Scientist: The starting design is a 76-residue minibinder against the small subunit of acetolactate synthase.

Target: MRHVISLLIENESGALSRVSGLFSARGYNIESLTVAPTEDASMSRMTIVTSGSDDIIEQITKQLNKLVEVIKVVDISESAHIERELMITKVRATGKDRDEMKRMADIFRARVIDVTDTSYVIELTGNQSKLDAFIDAIEPALILEIVRSGVCGIGRGDRILKV

Starting binder: RELDASDFSGRIALTVRPDRDPDGRPVVVVVVSGDDRSETVRLPPDSDDPSSESLNRLVFEAIDIAAAIQDAARRQ

Predicted starting complex, target first:
Amino acid sequence: MRHVISLLIENESGALSRVSGLFSARGYNIESLTVAPTEDASMSRMTIVTSGSDDIIEQITKQLNKLVEVIKVVDISESAHIERELMITKVRATGKDRDEMKRMADIFRARVIDVTDTSYVIELTGNQSKLDAFIDAIEPALILEIVRSGVCGIGRGDRILKV
Amino acid sequence: RELDASDFSGRIALTVRPDRDPDGRPVVVVVVSGDDRSETVRLPPDSDDPSSESLNRLVFEAIDIAAAIQDAARRQ
Repeated sequence: MRHVISLLIENESGALSRVSGLFSARGYNIESLTVAPTEDASMSRMTIVTSGSDDIIEQITKQLNKLVEVIKVVDISESAHIERELMITKVRATGKDRDEMKRMADIFRARVIDVTDTSYVIELTGNQSKLDAFIDAIEPALILEIVRSGVCGIGRGDRILKV
Repeated sequence: RELDASDFSGRIALTVRPDRDPDGRPVVVVVVSGDDRSETVRLPPDSDDPSSESLNRLVFEAIDIAAAIQDAARRQ
């Protein structure tokens, strides 16, 4: 079962490596990992997507809490939450493909954010299934470059992940 | 294959995930985003059809690369 684990972590040298080592040493998988700064320059938000049983996720949470740099750990998948991921795709847009790529962007409510004589850059934000569906709908030969930000997740309601 | 930390300014965000290249081959992607740019590095596995365990090991290697970039960027 897929779990999205959110951590508040200090911006100390080696902190990311210690988290990674925890997962590696125990054979836990990481499907994706994203780290971005918070409004507090000393702290970052880390989002880890992993798969496992509830027992495995409980162990992951316990082990993460033992790390000195880790301030708080929440499995946001356990409650109502929001997930978003940004994807930027560069596509070939020449000849008849130019109209096709514009049409595909419109269908998915994506934005064309750069235009050249031969290419479009298309921005799409959504959950993982929407982003995957967009890529699956495009002829592979037309895809020149894909950049995905990784999952960003937050709990619904008035709960907060804070020190 | 290293990203140069000096090419990034401001607050740095990092993403590591498995993906596929345009040919459908599995890769692991490291994305580094600064205030005004984003760069992507693709780490290919040793074979065209790697096991899930092999891909997971490559993800951990990619995380080590990302951590080194993050630490280097913070020293600037």

How does it sit?

Colleague: The complexes are computer models, so every structure and outcome is predicted rather than measured. The binder's first strand pairs with a target strand, its Leu14 and Val16 making backbone hydrogen bonds with target Val35 and Leu33. The binder's helix lays Val59, Phe60, Ile63 and Ala67 across a largely nonpolar patch that includes target Leu16, Phe23 and Ile30.

Scientist: What does Thr15 to Ser do in the binder's first strand?

Colleague: Predicted binding is essentially unchanged. Threonine hydrogen-bonds to target Thr34 and the Ser149 backbone, while serine only grazes them, which suggests those bonds contribute little. The starting design remains the running best.

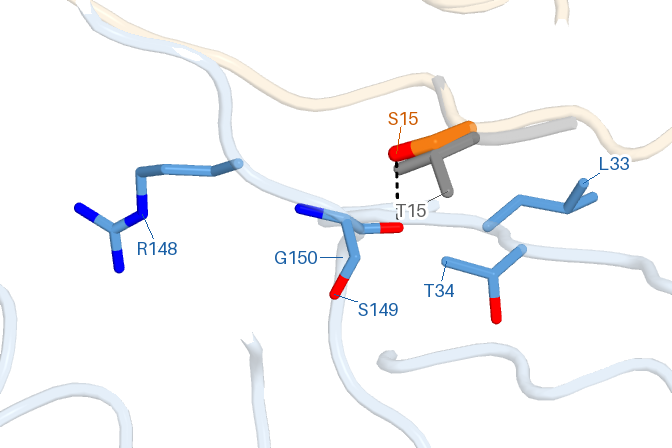
Thr15 to Ser, with the old side chain gray, the new one orange, and target residues including Thr34 and Ser149 blue. Each close-up shows one of several predicted models, with close polar atoms joined by dashes; only those that persist from model to model count as bonds in the text.

Scientist: And Phe60 to Trp, in the helix?

Colleague: That is predicted to diminish binding, so Phe60 stays. Tryptophan still lies against target Phe23 and Ser24 and reaches Gly27 and the Tyr28 backbone, but leaves Ile30. Binder Asp64 also gains a hydrogen bond to target Ser20. The new contacts may not repay the lost nonpolar packing.

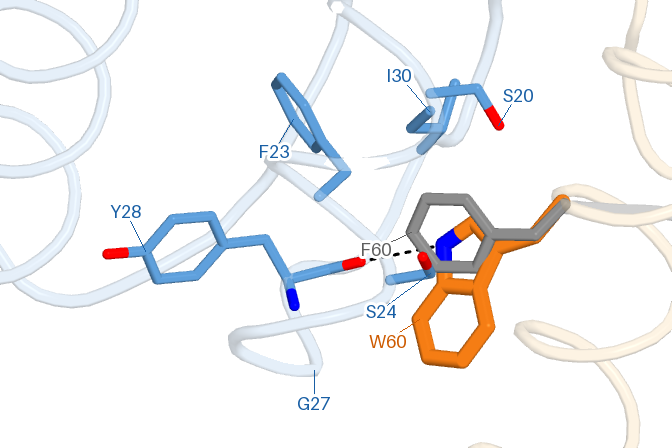
Phe60 to Trp beside target Phe23, Ser24, Tyr28 and Ile30.

Scientist: What about Ala66 to Asn, further along the helix?

Colleague: It is predicted to destabilize the complex severely and is dropped. Alanine only brushes target Leu16, yet the asparagine design has no reliable placement. That slight contact does not explain it; perhaps a larger polar group disturbs the helix.

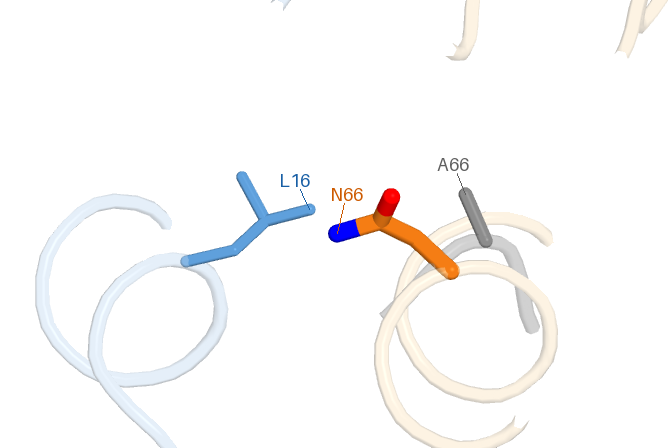
Ala66 to Asn, overlaid on the earlier pose near target Leu16.

Scientist: How does Ile63 to Phe fare?

Colleague: Predicted binding is greatly reduced. Isoleucine rests against target Leu16 and Ser20, whereas with phenylalanine the binder's position becomes uncertain. The rigid ring may fit poorly in the middle of this helix face, and Ile63 stays.

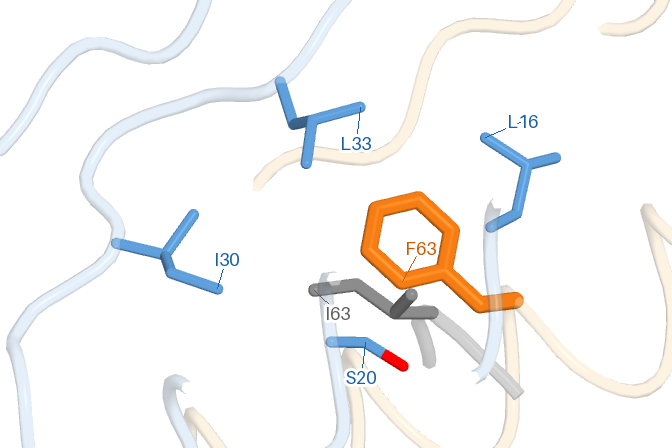
Ile63 to Phe among target Leu16, Ser20, Ile30 and Leu33.

Scientist: And Ile12 to Val, in the loop before the first strand?

Colleague: Predicted binding is about the same, and the substitution is not kept. Either side chain only skims target Val35 and Pro37. Binder Arg74 loses its hydrogen bond to target Asn11, apparently at little cost.

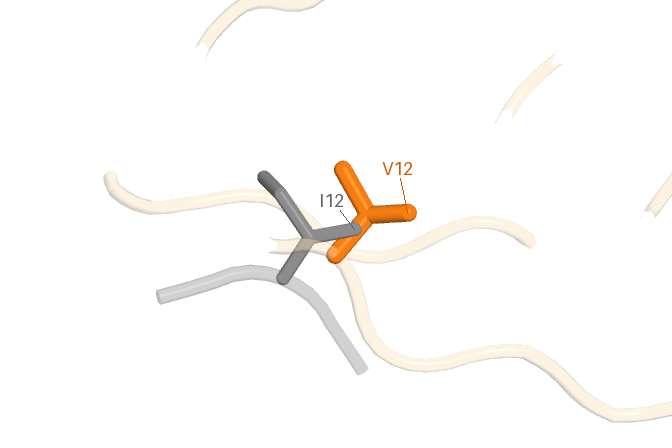
Ile12 to Val, with no target residue close enough to draw.

Scientist: What happens with Ile63 to Arg?

Colleague: It is predicted to diminish binding sharply. The packing against target Leu16 and Ser20 gives way to a complex with no dependable arrangement, plausibly because a long, charged side chain is costly to bury there. The starting design is still the running best.

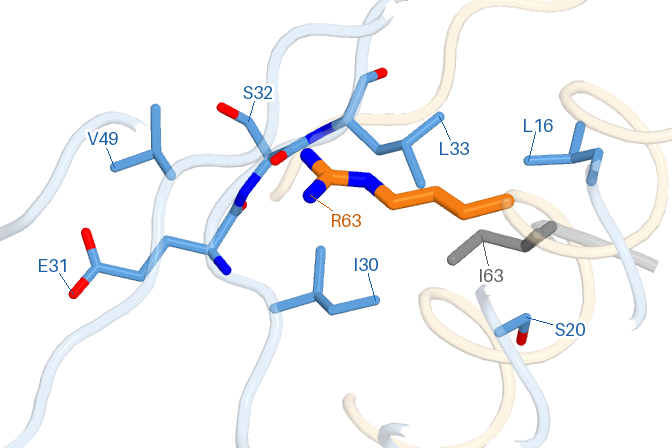
Ile63 to Arg, overlaid on the earlier pose near target Leu16, Ser20 and Ile30.

Scientist: And Asp64 to Glu, next door?

Colleague: This is predicted to stabilize the complex, and the design becomes the running best. Aspartate hardly reaches target Ser17, while glutamate hydrogen-bonds to it. The charge is the same, so the extra methylene probably supplies the needed reach.

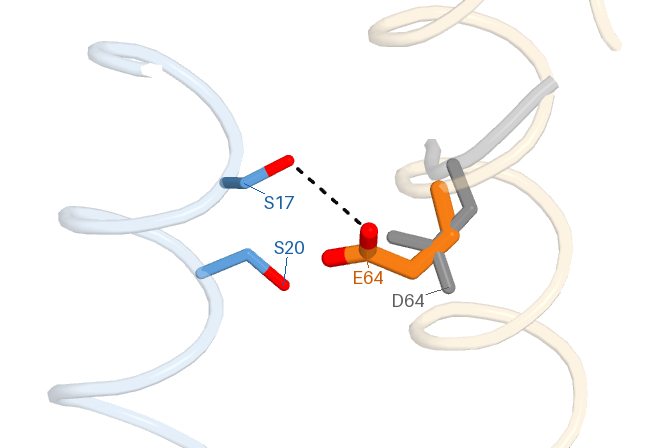
Asp64 to Glu beside target Ser17 and Ser20.

Scientist: What about Ala13 to Gly, Pro18 to Glu and Glu64 to Leu together?

Colleague: Predicted binding falls steeply, and none is kept. In the running best, Ala13 packs against target Ala36, Pro18 grazes target Glu31, and Glu64 bonds to target Ser17. The new design cannot be placed with confidence. Leucine cannot make that bond, and the other substitutions may loosen the strand, but their effects cannot be separated.

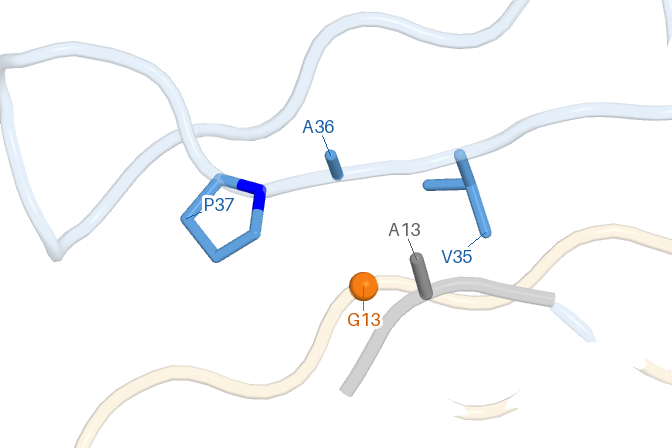
Ala13 to Gly near target Val35, Ala36 and Pro37.

Scientist: How about Leu14 to Ile, Arg17 to Gln and Ala66 to Ser?

Colleague: The combination is predicted to destabilize the complex and is set aside. Ile14 keeps the backbone bond to target Val35. Gln17 trades packing against the like-charged target Arg148 for a hydrogen bond to target Glu85, which looks favorable. However, Ser66 loses the light touch on target Leu16, and binder Thr15 loses its bond to target Thr34. No single cause is isolated.

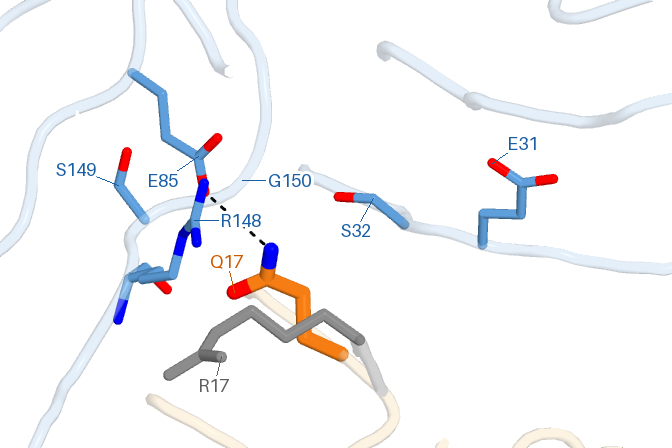
Arg17 to Gln near target Glu85 and Arg148.

Scientist: What does Ala67 to Met do in the helix?

Colleague: It is predicted to diminish binding greatly, so Ala67 stays. Alanine sits directly against target Leu16, and the methionine design has no convincing pose. There may be room for little more than a methyl group.

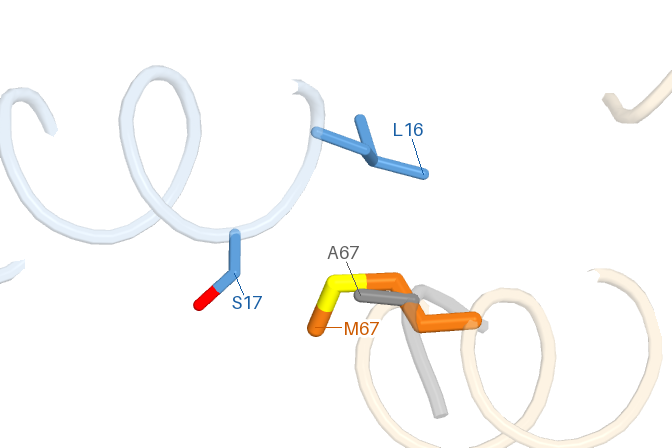
Ala67 to Met beside target Leu16 and Ser17.

Scientist: And Arg17 to Asn, Phe60 to Tyr and Asp71 to Asn?

Colleague: Predicted binding is much reduced, and the running best stands. Asn17 gives up the packing against target Arg148, and Asn71 loses a bond to the target Gly14 backbone. Tyr60 keeps most of the ring's contacts and bonds to the target Tyr28 backbone. Contacts elsewhere shift both ways, so the blame cannot be assigned to one substitution.

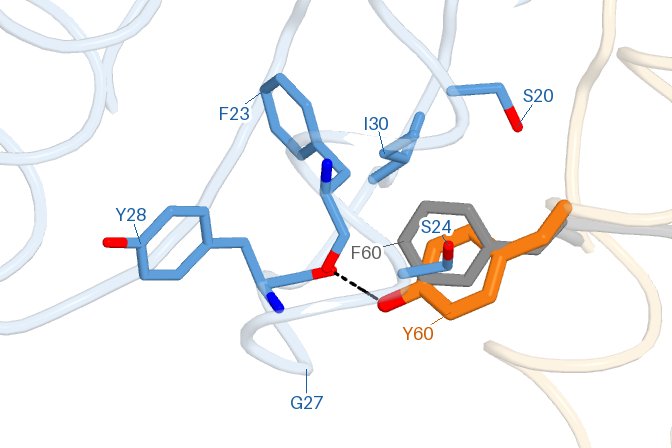
Phe60 to Tyr among target Phe23, Ser24, Tyr28 and Ile30.

Scientist: What about Val59 to Met, in the helix?

Colleague: It is predicted to boost binding and joins Glu64 in the running best. Both side chains lie against target Ile30, and binder Asn56 loses its bond to that residue's backbone. Flexible methionine might fit more comfortably, but the contacts do not explain the gain.

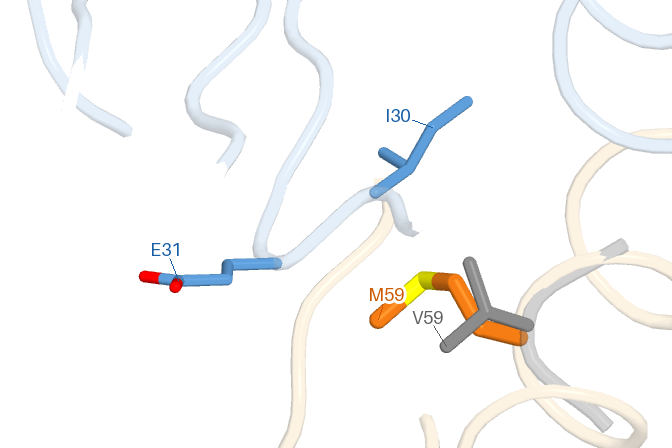
Val59 to Met beside target Ile30 and Glu31.

Scientist: How do Ile12 to Met, Ile63 to Phe and Glu64 to Lys fare?

Colleague: They are predicted to destabilize the complex markedly and are discarded. Met12 remains peripheral, Phe63 adds contacts with target Val19 and Leu33, and Lys64 loses the bond to target Ser17. Phenylalanine alone was already damaging here, so its wider contacts may reflect crowding, though lysine could contribute too.

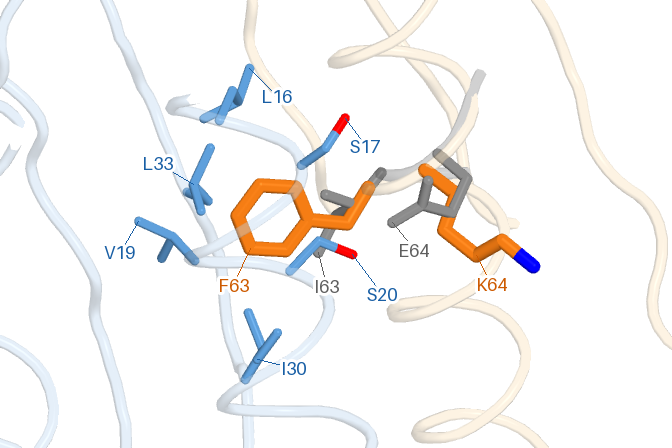
Ile63 to Phe and Glu64 to Lys near target Leu16, Ser17, Ser20 and Leu33.

Scientist: And Thr15 to Val?

Colleague: Predicted binding holds level, leaving the running best as it is. Valine cannot make threonine's hydrogen bond to the target Ser149 backbone, but it packs against target Thr34, Ser149 and Gly150. A similar shape seems to serve without the hydroxyl.

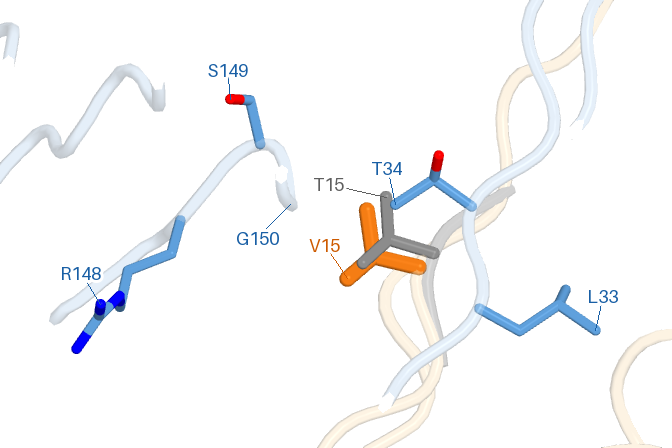
Thr15 to Val near target Thr34, Ser149 and Gly150.

Scientist: What if Thr15 to Val comes with Pro18 to Arg and Val31 to Thr?

Colleague: Predicted binding is improved, and all three enter the running best. Where proline only brushed target Glu31, Arg18 packs against it, pairs with its backbone and bonds to the target Ile30 backbone. Proline lacks a backbone NH, so replacing it may extend the strand pairing. Binder Asn56 also gains bonds to the backbone of target Tyr28 and Ile30, while binder Arg11 and Ala13 lose contacts. Val15 was neutral alone and Thr31, in the second strand, has no steady target contact, making Arg18 the likeliest contributor, though it is not isolated.

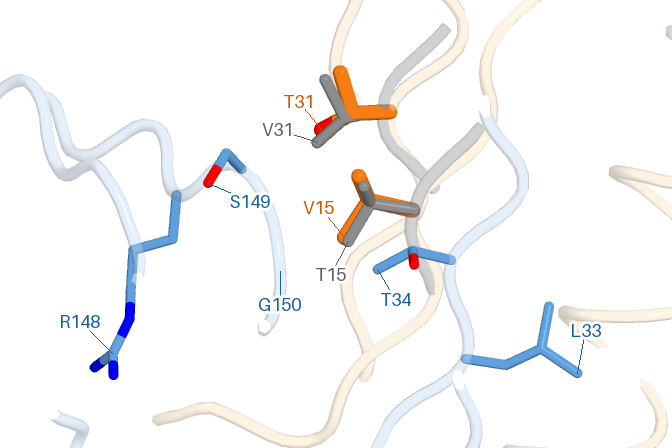
Thr15 to Val and Val31 to Thr, with target Thr34, Arg148 and Ser149.

Scientist: What does Leu14 to Tyr do?

Colleague: That is predicted to diminish binding, so Leu14 stays. Both residues pack against target Val35 and pair with its backbone. Elsewhere, among mixed changes, binder Val15 slips off target Thr34, and binder Arg74 shifts its bond to the backbone of target Asn11. The larger ring may nudge the interface out of its preferred fit.

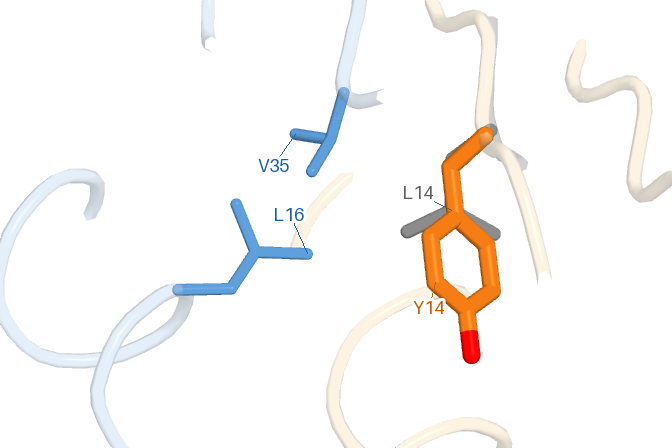
Leu14 to Tyr beside target Leu16 and Val35.

Scientist: And Asn56 to Asp, early in the helix?

Colleague: There is little change in predicted binding, and Asn56 is retained. Asparagine bonds to the backbone of target Tyr28 and Ile30 and rests against target Asn29, which aspartate only grazes. Those contacts seem dispensable.

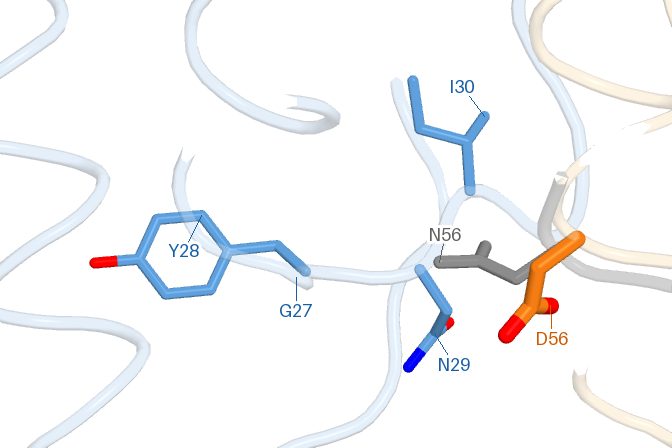
Asn56 to Asp near target Tyr28, Asn29 and Ile30.

Scientist: What about changing Met59 back to Val?

Colleague: Predicted binding is effectively unchanged, and Met59 stays. Either residue packs against target Ile30. Methionine's earlier advantage may depend on its surroundings, which now include binder Arg18.

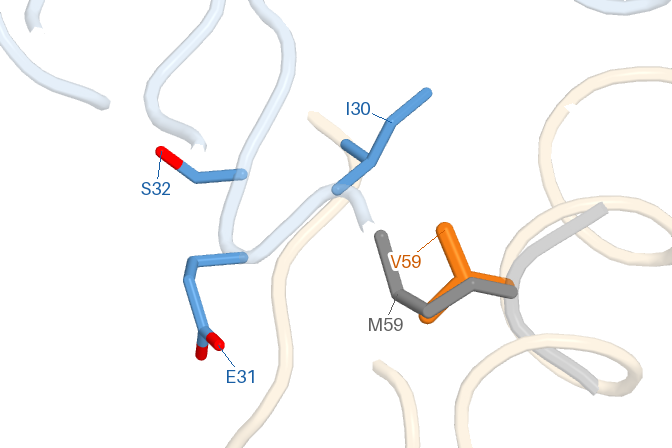
Met59 to Val beside target Ile30, Glu31 and Ser32.

Scientist: And Phe60 to Ile, Ala67 to Val and Arg74 to Gln?

Colleague: Together they are predicted to destabilize the complex, and none is kept. Ile60 holds target Phe23 and Ser24 but loses Ile30, Val67 meets target Ser17 as well as Leu16, and Gln74 lets go of target Asn11. Binder Glu64 also loses its bond to target Ser17, perhaps displaced by the valine. Any of these could contribute.

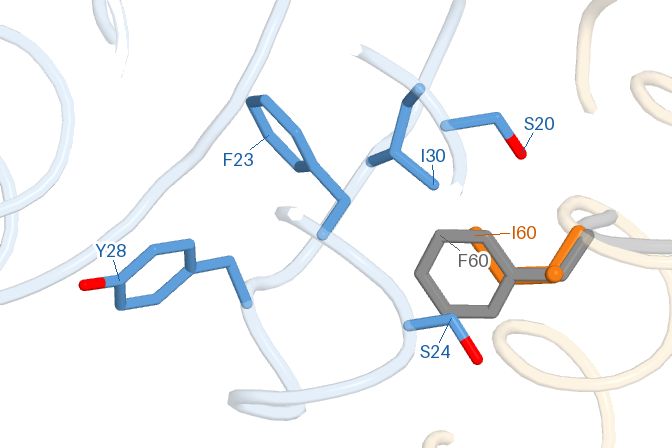
Phe60 to Ile near target Phe23, Ser24 and Ile30.

Scientist: Which design is best overall?

Colleague: The one carrying Thr15 to Val, Pro18 to Arg, Val31 to Thr, Val59 to Met and Asp64 to Glu. Its predicted binding is greatly improved over the start, and its interface is modeled with confidence.

Final binder: RELDASDFSGRIALVVRRDRDPDGRPVVVVTVSGDDRSETVRLPPDSDDPSSESLNRLMFEAIEIAAAIQDAARRQ

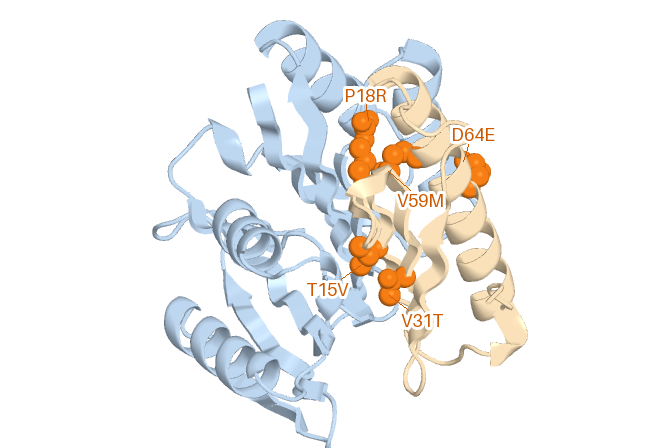
The whole final complex, with the target pale blue, the binder pale orange, and side chains that differ from the start as orange spheres.

Scientist: So what does this target want from a binder?

Colleague: The predictions favor a paired strand beside a closely fitted helix. Binder positions 14, 16 and 18 bond to the backbone of target Val35, Leu33 and Glu31. Leucine suits 14 better than tyrosine, and 18 probably benefits from a backbone NH, as arginine provides. Position 15 accepts threonine, serine or valine.

On the binder's helix, they favor phenylalanine at 60 against target Phe23 and Ile30, isoleucine at 63 and alanine at 67 against target Leu16, alanine at 66, and glutamate at 64 to reach target Ser17. Methionine or valine serves at 59 in the final setting. They argue against a ring or a charge like arginine's at 63, tryptophan at 60, and larger side chains at 66 or 67. Extra hydrogen bonds appear to be a poor trade when that nonpolar fit is disturbed.